# Minibinder mutants against an Escherichia coli protein phosphatase 2C domain

The target is a protein phosphatase 2C domain-containing protein from Escherichia coli.

Target sequence: MSVFVADGAGSASQGGEGAMLAVNEAMAYMSQKVQGGELGLNDVLATDIVLTIRQRLFAEAEAKELAVRDFACTFLGLISSANGTLIMQIGDGGVVVDLGHGLQLPLTPMVGEYANMTHFITDEDAVSRLDTFTSTERAHKVAQLF

Starting binder sequence: SEDLLEDLDDIADYLNIFGLSDVFKDPNLFIEKDEEDGKTKIYVYAKDSKTGKILFTATLIDDGEKVSIDLKTDKGERKAIIYNF

Modelled complex:
């Protein structure tokens, strides 16, 4: 089971297009990786997914002669199999999931003086803002994506 | 592969993940279904009862392997894909 979600930035003229490209590229990347042999559900996979999405968005901005920030969007991914669960996120949303012990929110929003900024996958520092969660348990239920 | 969007309960389950399951109780909700080329497309629209303005739209496409979801609101656009490898 896999879920990819992207929210176009309200201030970005192509935010919806950026979001569509992001989830489509994530799916295409994972489809090829599964066919080529399974990779581990870990931070390296999450980083590789984010990098392939960024390359796709940069290419689209160049082809349309637009700025990369015009395609700004958030990104959230959940990949779960019998061998475990990977959750990855750039942005201010979240996922409520049951890994076999009741509902939990594995990636909590940052609180305090820095909590008011939404980060986008198109940001220059996006990879350093990527949050990841891994578990050896499969997801029994995805209750909410916000 | 299977038909992931066969009935109204399936549609409600997918929308519930995004906090929209209660919209099926709204008399101003419209649902249109189109089946073509082995794909099921569901269009969901909510209108303001006073103005007739579209408050949000959702498009769900089931191609037998994945469900693609497009949400449009006054706050922006959300895209999602839900699938098994």

Nothing here was measured: every structure and every effect on binding is a computed prediction.

## Binder loops and strand 5

Glutamine in place of the binder's Lys75 leaves predicted binding essentially unchanged. Neither side chain at this loop position holds a steady contact with the target, which probably explains why the charge is dispensable. The starting sequence remains the working design, the best so far and the parent of each new mutant.

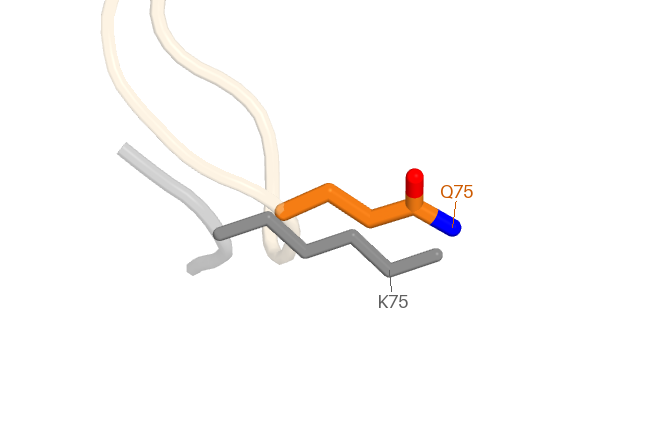
Glutamine in place of Lys75, with no target residue near enough to draw; in the close-ups, old side chains are gray, new ones orange and target residues blue. In every panel, a dashed line is a polar contact in that particular model; some don't hold up in repeat predictions, and the text doesn't count them.

Tryptophan in place of Ile81 is predicted to make a far looser binder than the working design. Ile81, in the binder's strand 5, forms a backbone hydrogen bond with the target's Phe4 and rests against Val23, Asn24 and Met27 of a target helix. The mutant cannot be placed reliably on the target, suggesting that tryptophan is too bulky for this site.

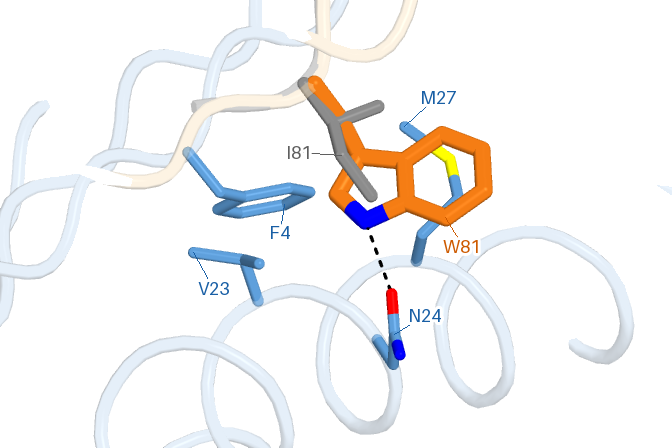
Tryptophan in place of Ile81, with target Phe4, Val23, Asn24 and Met27.

Within the binder, proline in place of Ile17, glycine in place of Lys66, phenylalanine in place of Ile81 and methionine in place of Phe85 together hardly alter the computed affinity. Pro17 preserves the contacts with target Gln144 and Leu145. Phe81 keeps its backbone bond but, on the helix, reaches only target Met27, which Gly66 no longer touches. Met85 gives up the packing against target Ser2, Met30, Val34 and Ile79. The contacts do not explain why these losses cost so little, and the working design stands.

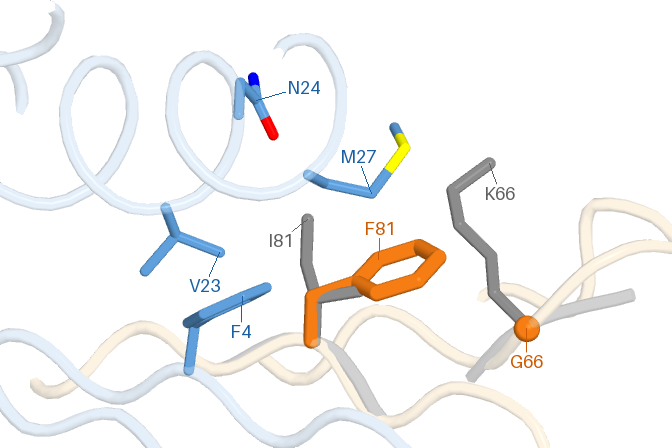
Phenylalanine in place of Ile81 and glycine in place of Lys66, with target Phe4, Val23, Asn24 and Met27.

## Helix 1 and the two ends of strand 5

Carrying glutamate in place of Phe18, the binder is predicted to bind worse than the working design. Phe18, in helix 1, lies against the target's Val5 and Leu145. Glu18 makes no lasting contact, and its neighbor Ile17 loses its packing on target Gln144 and Leu145. A carboxylate is probably a poor match for this nonpolar patch.

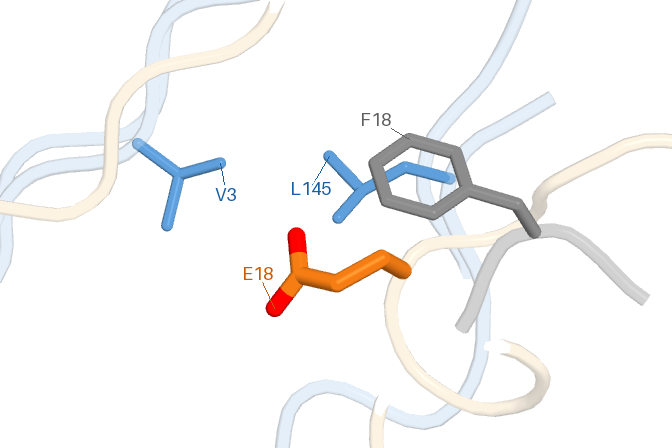
Glutamate in place of Phe18, with the old binder laid onto the new pose and target Val3 and Leu145 drawn.

With histidine in place of Glu77, the modelled affinity is lower. Both residues form a backbone hydrogen bond with target Gly8 and touch target Gly16. Nearby, binder Lys79 loses contact with that same Gly16, while binder Ala80 gains one with target Val5. These small shifts do not clearly account for the decline.

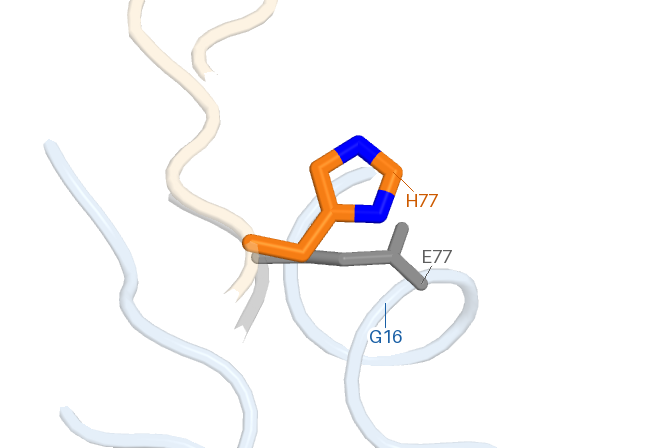
Histidine in place of Glu77, with target Gly16.

The net result of tyrosine in place of Phe18, aspartate in place of Glu77, leucine in place of Arg78 and methionine in place of Phe85 is much poorer predicted binding. No dependable bound structure emerges, so new contacts cannot be read. Leucine cannot make the salt bridge that Arg78 forms with target Asp7, which is a plausible cause, but none of the four mutations is isolated.

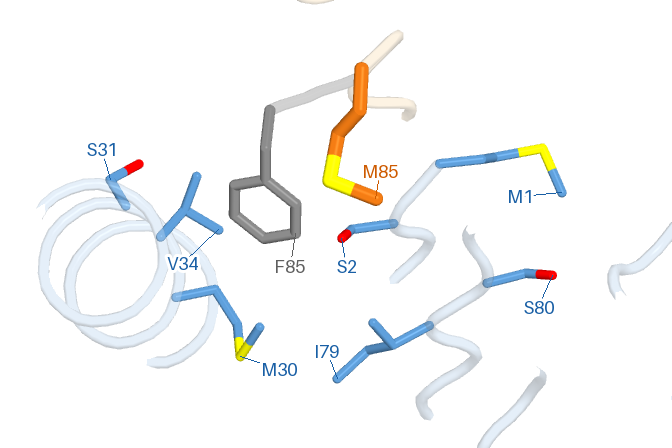
Methionine in place of Phe85, with target Met1, Ser2, Met30, Ser31, Val34, Ile79 and Ser80.

Combining tyrosine in place of Phe18, asparagine in place of Lys79, serine in place of Ala80 and histidine in place of Phe85 greatly weakens predicted binding. The backbone bond to target Ala6 passes from binder position 79 to Ser80, while Asn79 lies against target Asp7, as though the strand has slipped by a residue. Tyr18 keeps target Val5 but loses Leu145, and His85 finds no stable partner. The shifted pairing may matter more than any single side chain.

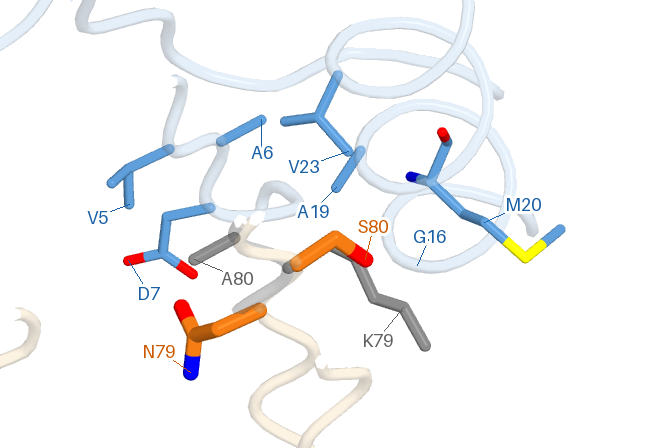
Asparagine in place of Lys79 and serine in place of Ala80, with target Val5, Ala6, Asp7, Gly16, Ala19, Met20 and Val23.

Glutamate in place of Arg78 is expected to make the binder much looser than the working design. Glu78 still touches target Val5, but the salt bridge to target Asp7 gives way to two negative charges close together. As this is the only mutation, it points strongly to a need for positive charge opposite Asp7.

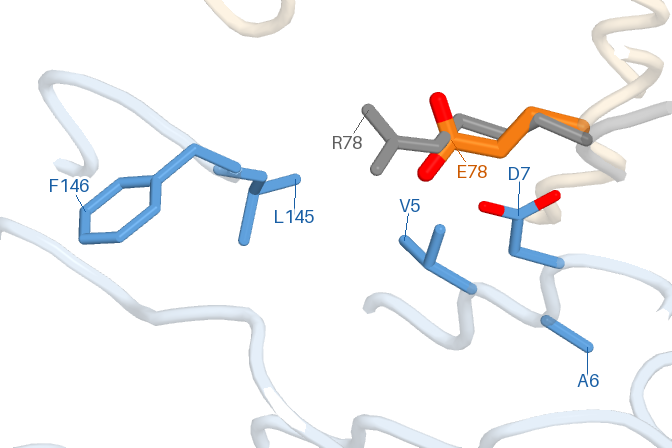
Glutamate in place of Arg78, with target Val5, Ala6, Asp7, Leu145 and Phe146.

Within the binder, tyrosine in place of Glu77, leucine in place of Ala80, arginine in place of Tyr83 and tryptophan in place of Phe85 jointly decrease the computed affinity. Tyr77 retains the old contacts and Leu80 packs against target Val3 and Val5. Arg83 trades packing on target Ser2 and Phe4 for a hydrogen bond to Ser31, and Trp85 spreads from target Met1 and Ser2 across the helix. Binder Phe18, Lys66 and Lys79 each lose a partner, however, so the larger side chains may gain local contact at the expense of the overall fit.

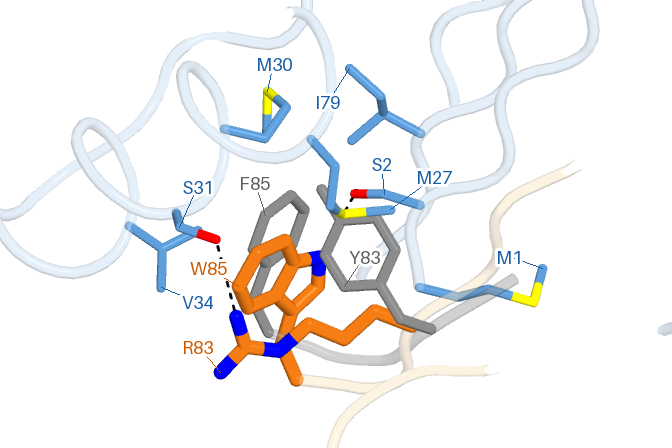
Tryptophan in place of Phe85 and arginine in place of Tyr83, with target Met1, Ser2, Met27, Met30, Ser31, Val34 and Ile79.

Carrying leucine in place of Phe18, the binder is predicted to bind better than the working design. Leu18 only grazes target Val5 and Leu145, and binder Ile17 and Phe85 also lose some packing, so the contacts do not explain the gain. One possibility is that leucine keeps the nonpolar character that glutamate lacks while fitting more easily than a ring. This mutant becomes the working design.

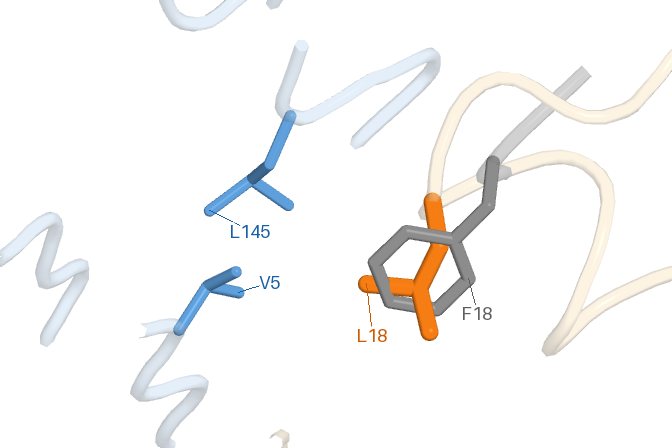
Leucine in place of Phe18, with target Val5 and Leu145.

## The pairing with the target's first strand

With threonine in place of Glu77, glutamate in place of Arg78, methionine in place of Ile81 and tyrosine in place of Phe85, the modelled affinity is far lower. Glu78 again sets a like charge beside target Asp7, and it drops the hydrogen bond that arginine makes to the target's Leu145 backbone. Thr77 loses the bond to target Gly8, Tyr85 reaches only target Met1, and Met81 reproduces the isoleucine's contacts. The charge reversal, already very costly alone, could account for the result.

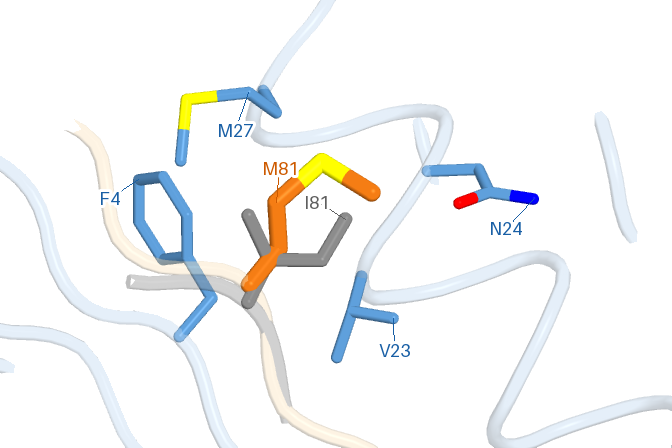
Methionine in place of Ile81, with target Phe4, Val23, Asn24 and Met27.

Taken together, leucine in place of Glu77, arginine in place of Lys79, phenylalanine in place of Tyr83 and glutamine in place of Asn84 leave predicted binding about where it is. The backbone bonds to target Gly8, Ala6 and Ser2 all persist. Arg79 still lies on target Ala19 and Met20 and now hydrogen bonds to the Gly16 backbone, Phe83 packs as tyrosine does, and position 84 stays marginal. The intact pairing probably explains this tolerance, and the mutations are not kept.

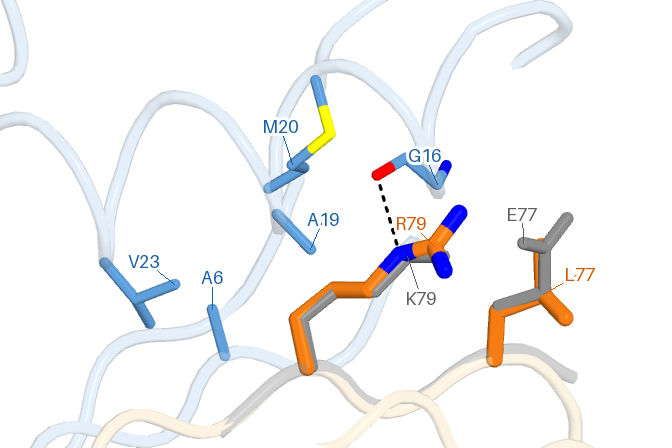
Arginine in place of Lys79 and leucine in place of Glu77, with target Ala6, Gly16, Ala19, Met20 and Val23.

Introducing leucine in place of Ile17, aspartate in place of Glu77, serine in place of Lys79 and arginine in place of Tyr83 strengthens predicted binding. Leu17 adds packing on target Val142, Gln144 and Leu145 to the existing backbone bond. The shorter Asp77 and Ser79 maintain the strand pairing, although Ser79 does not reach target Gly16. Arg83 stays against target Met27 and hydrogen bonds to Ser31. The added packing and this polar contact may both help, but their shares cannot be separated. All four mutations enter the working design.

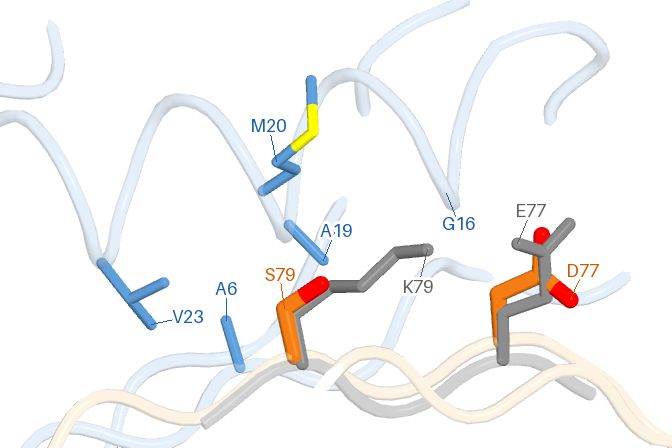
Serine in place of Lys79 and aspartate in place of Glu77, with target Ala6, Gly16, Ala19, Met20 and Val23.

## Helix 1, strand 5 and outlying loops

Glutamine in place of Asn16, phenylalanine in place of Leu17, asparagine in place of Asp77 and glutamine in place of Arg78 are expected to make a far looser binder than the working design. Gln16 remains peripheral, Phe17 exchanges target Gln144 for Met1, and Asn77 loses touch with target Gly16. Gln78 stays on target Val5 but cannot form the salt bridge to Asp7. Although the mutation is not isolated, this suggests that losing the positive charge is costly even without repulsion.

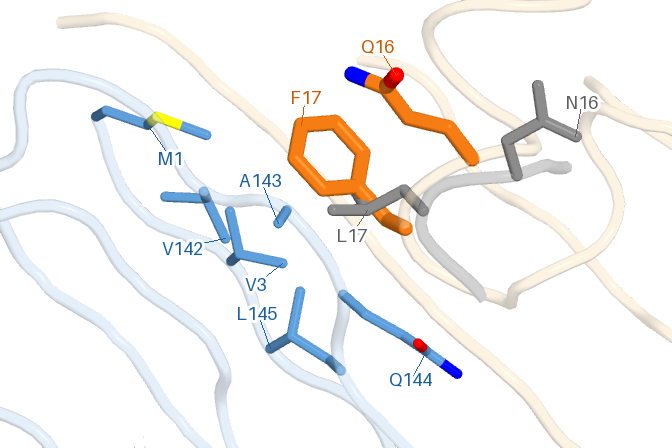
Phenylalanine in place of Leu17 and glutamine in place of Asn16, with target Met1, Val3, Val142, Ala143, Gln144 and Leu145.

Within the binder, isoleucine in place of Phe24 does not appreciably alter the computed affinity. This loop position has no persistent contact with the target in either form, so a neutral result is unsurprising. Phe24 is retained.

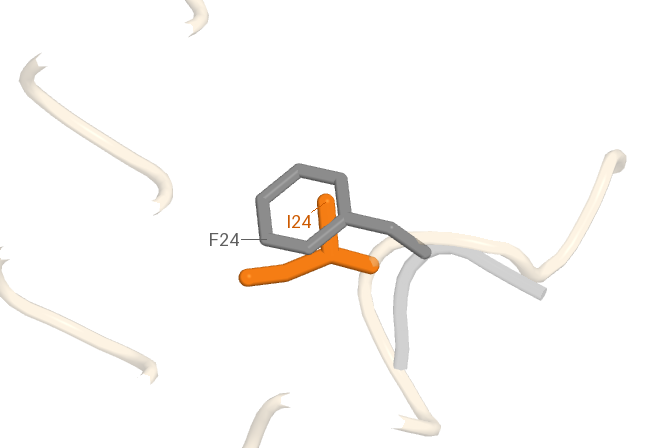
Isoleucine in place of binder Phe24, with no target residue near enough to draw.

Carrying isoleucine in place of Leu5, serine in place of Asn16, asparagine in place of Asp26 and valine in place of Ile81, the binder is predicted to bind better than the working design. Binder positions 5 and 26 make no steady target contact, and position 16 only brushes target Ala143 and Gln144. Val81 keeps the backbone bond to target Phe4 and the packing on Val23 and Met27. Binder Arg78 gains target Phe146, and Phe85 gains target Ser2 and Met27. The compact, strand-favoring valine may help the strand settle, though the other mutations could contribute. All four are carried forward.

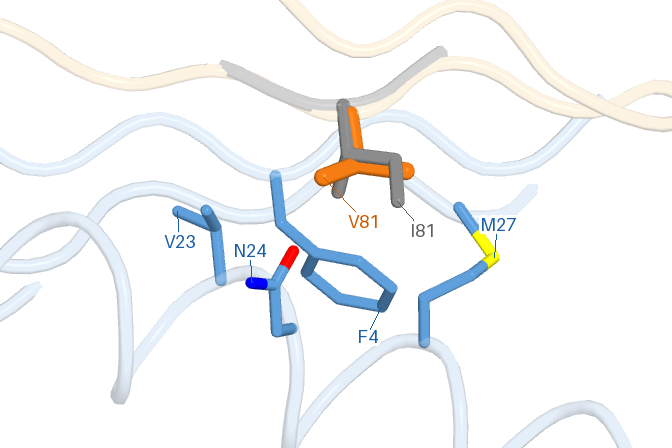
Valine in place of Ile81, with target Phe4, Val23, Asn24 and Met27.

## Contacts along the target helix

With valine in place of Leu17, glycine in place of Asp77, leucine in place of Val81 and serine in place of Phe85, the modelled affinity is lower. The backbone bonds at positions 17, 77 and 81 survive, and Leu81 adds target Asn24. However, Val17 loses its packing on target Val142 and Leu145, Gly77 loses target Gly16, and Ser85 leaves the helix. The decline plausibly reflects packing lost at several sites at once.

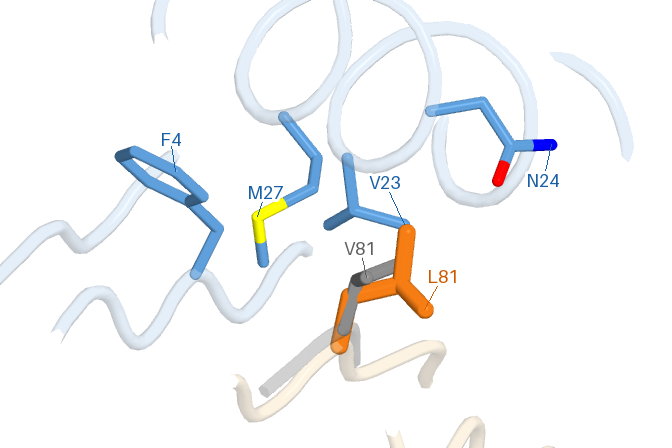
Leucine in place of Val81, with target Phe4, Val23, Asn24 and Met27.

The net result of serine in place of Asp70, leucine in place of Ile82, alanine in place of Arg83 and aspartate in place of Phe85 is little change in predicted binding. Ser70 gives up a marginal contact with target Met20, and Leu82 still packs on target Val3. Ala83 loses the hydrogen bond to target Ser31 but keeps the backbone bond to Ser2. Asp85 abandons the helix and forms a backbone bond with target Met1, which may compensate by extending the strand pairing. The working design is unchanged.

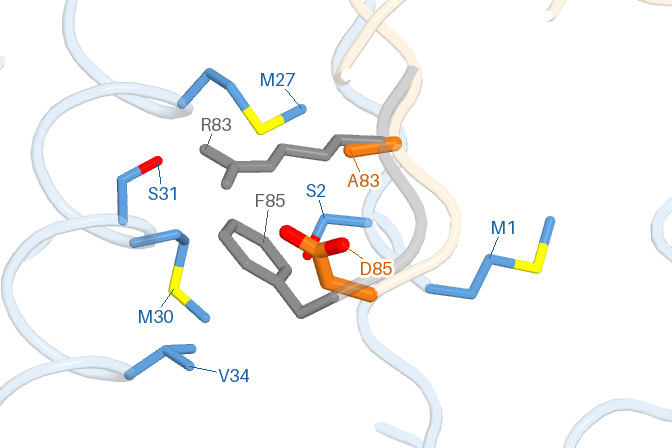
Aspartate in place of Phe85 and alanine in place of Arg83, with target Met1, Ser2, Met27, Met30, Ser31 and Val34.

Phenylalanine in place of Asp70 leaves predicted binding roughly the same. The ring, on the binder's strand 4, packs against target Met20, which aspartate only skims. This nonpolar contact appears to add little, and the mutation is not adopted.

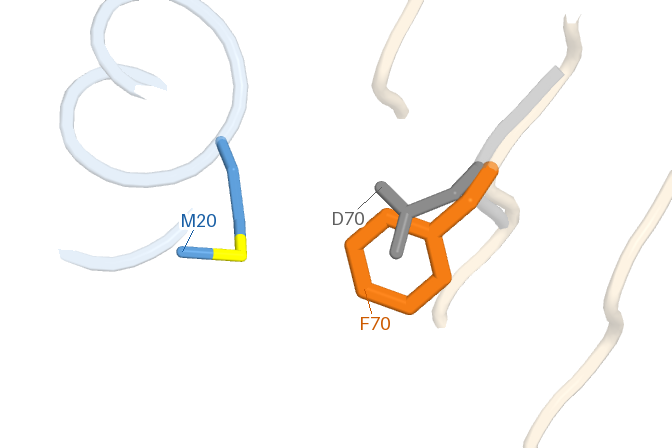
Phenylalanine in place of Asp70, with target Met20.

## What the target wants from a binder

The best design overall is the working design that introduces Val81. It is predicted to bind far better than the starting sequence, with a confidently modelled interface. It differs from the start by Ile5, Ser16, Leu17, Leu18, Asn26, Asp77, Ser79, Val81 and Arg83.

Final binder sequence: SEDLIEDLDDIADYLSLLGLSDVFKNPNLFIEKDEEDGKTKIYVYAKDSKTGKILFTATLIDDGEKVSIDLKTDKGDRSAVIRNF

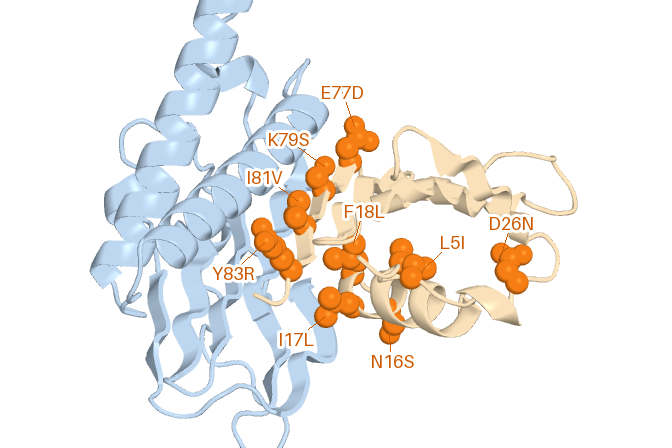
The final complex, with the target in pale blue, the binder in pale orange and side chains that differ from the start as orange spheres.

The predictions favor a binder strand that pairs with the target's first strand, with backbone hydrogen bonds from binder positions 77, 79, 81 and 83 to target Gly8, Ala6, Phe4 and Ser2. The clearest side-chain preference is arginine at 78, opposite target Asp7: every mutant that replaces it is predicted to bind far worse.

Toward the target helix, the predictions favor a compact nonpolar residue such as valine at binder position 81, against target Val23 and Met27. Aspartate at 77, serine at 79 and arginine at 83 serve well in combination, though these positions accept other residues. Binder Ala80 and Ile82 cover target Val5 and Val3. Phe85 packs on target Met27, Met30 and Val34, but it can be replaced without predicted loss in some combinations.

In the binder's helix 1, leucines at 17 and 18 are favored for the nonpolar patch of target Val5, Val142 and Leu145, with only Leu18 tested alone. The predictions argue against negative charge at binder positions 18 and 78, histidine at 77, tryptophan at 81, and combinations that shift the strand pairing. Added contact is not enough by itself to raise the predicted affinity.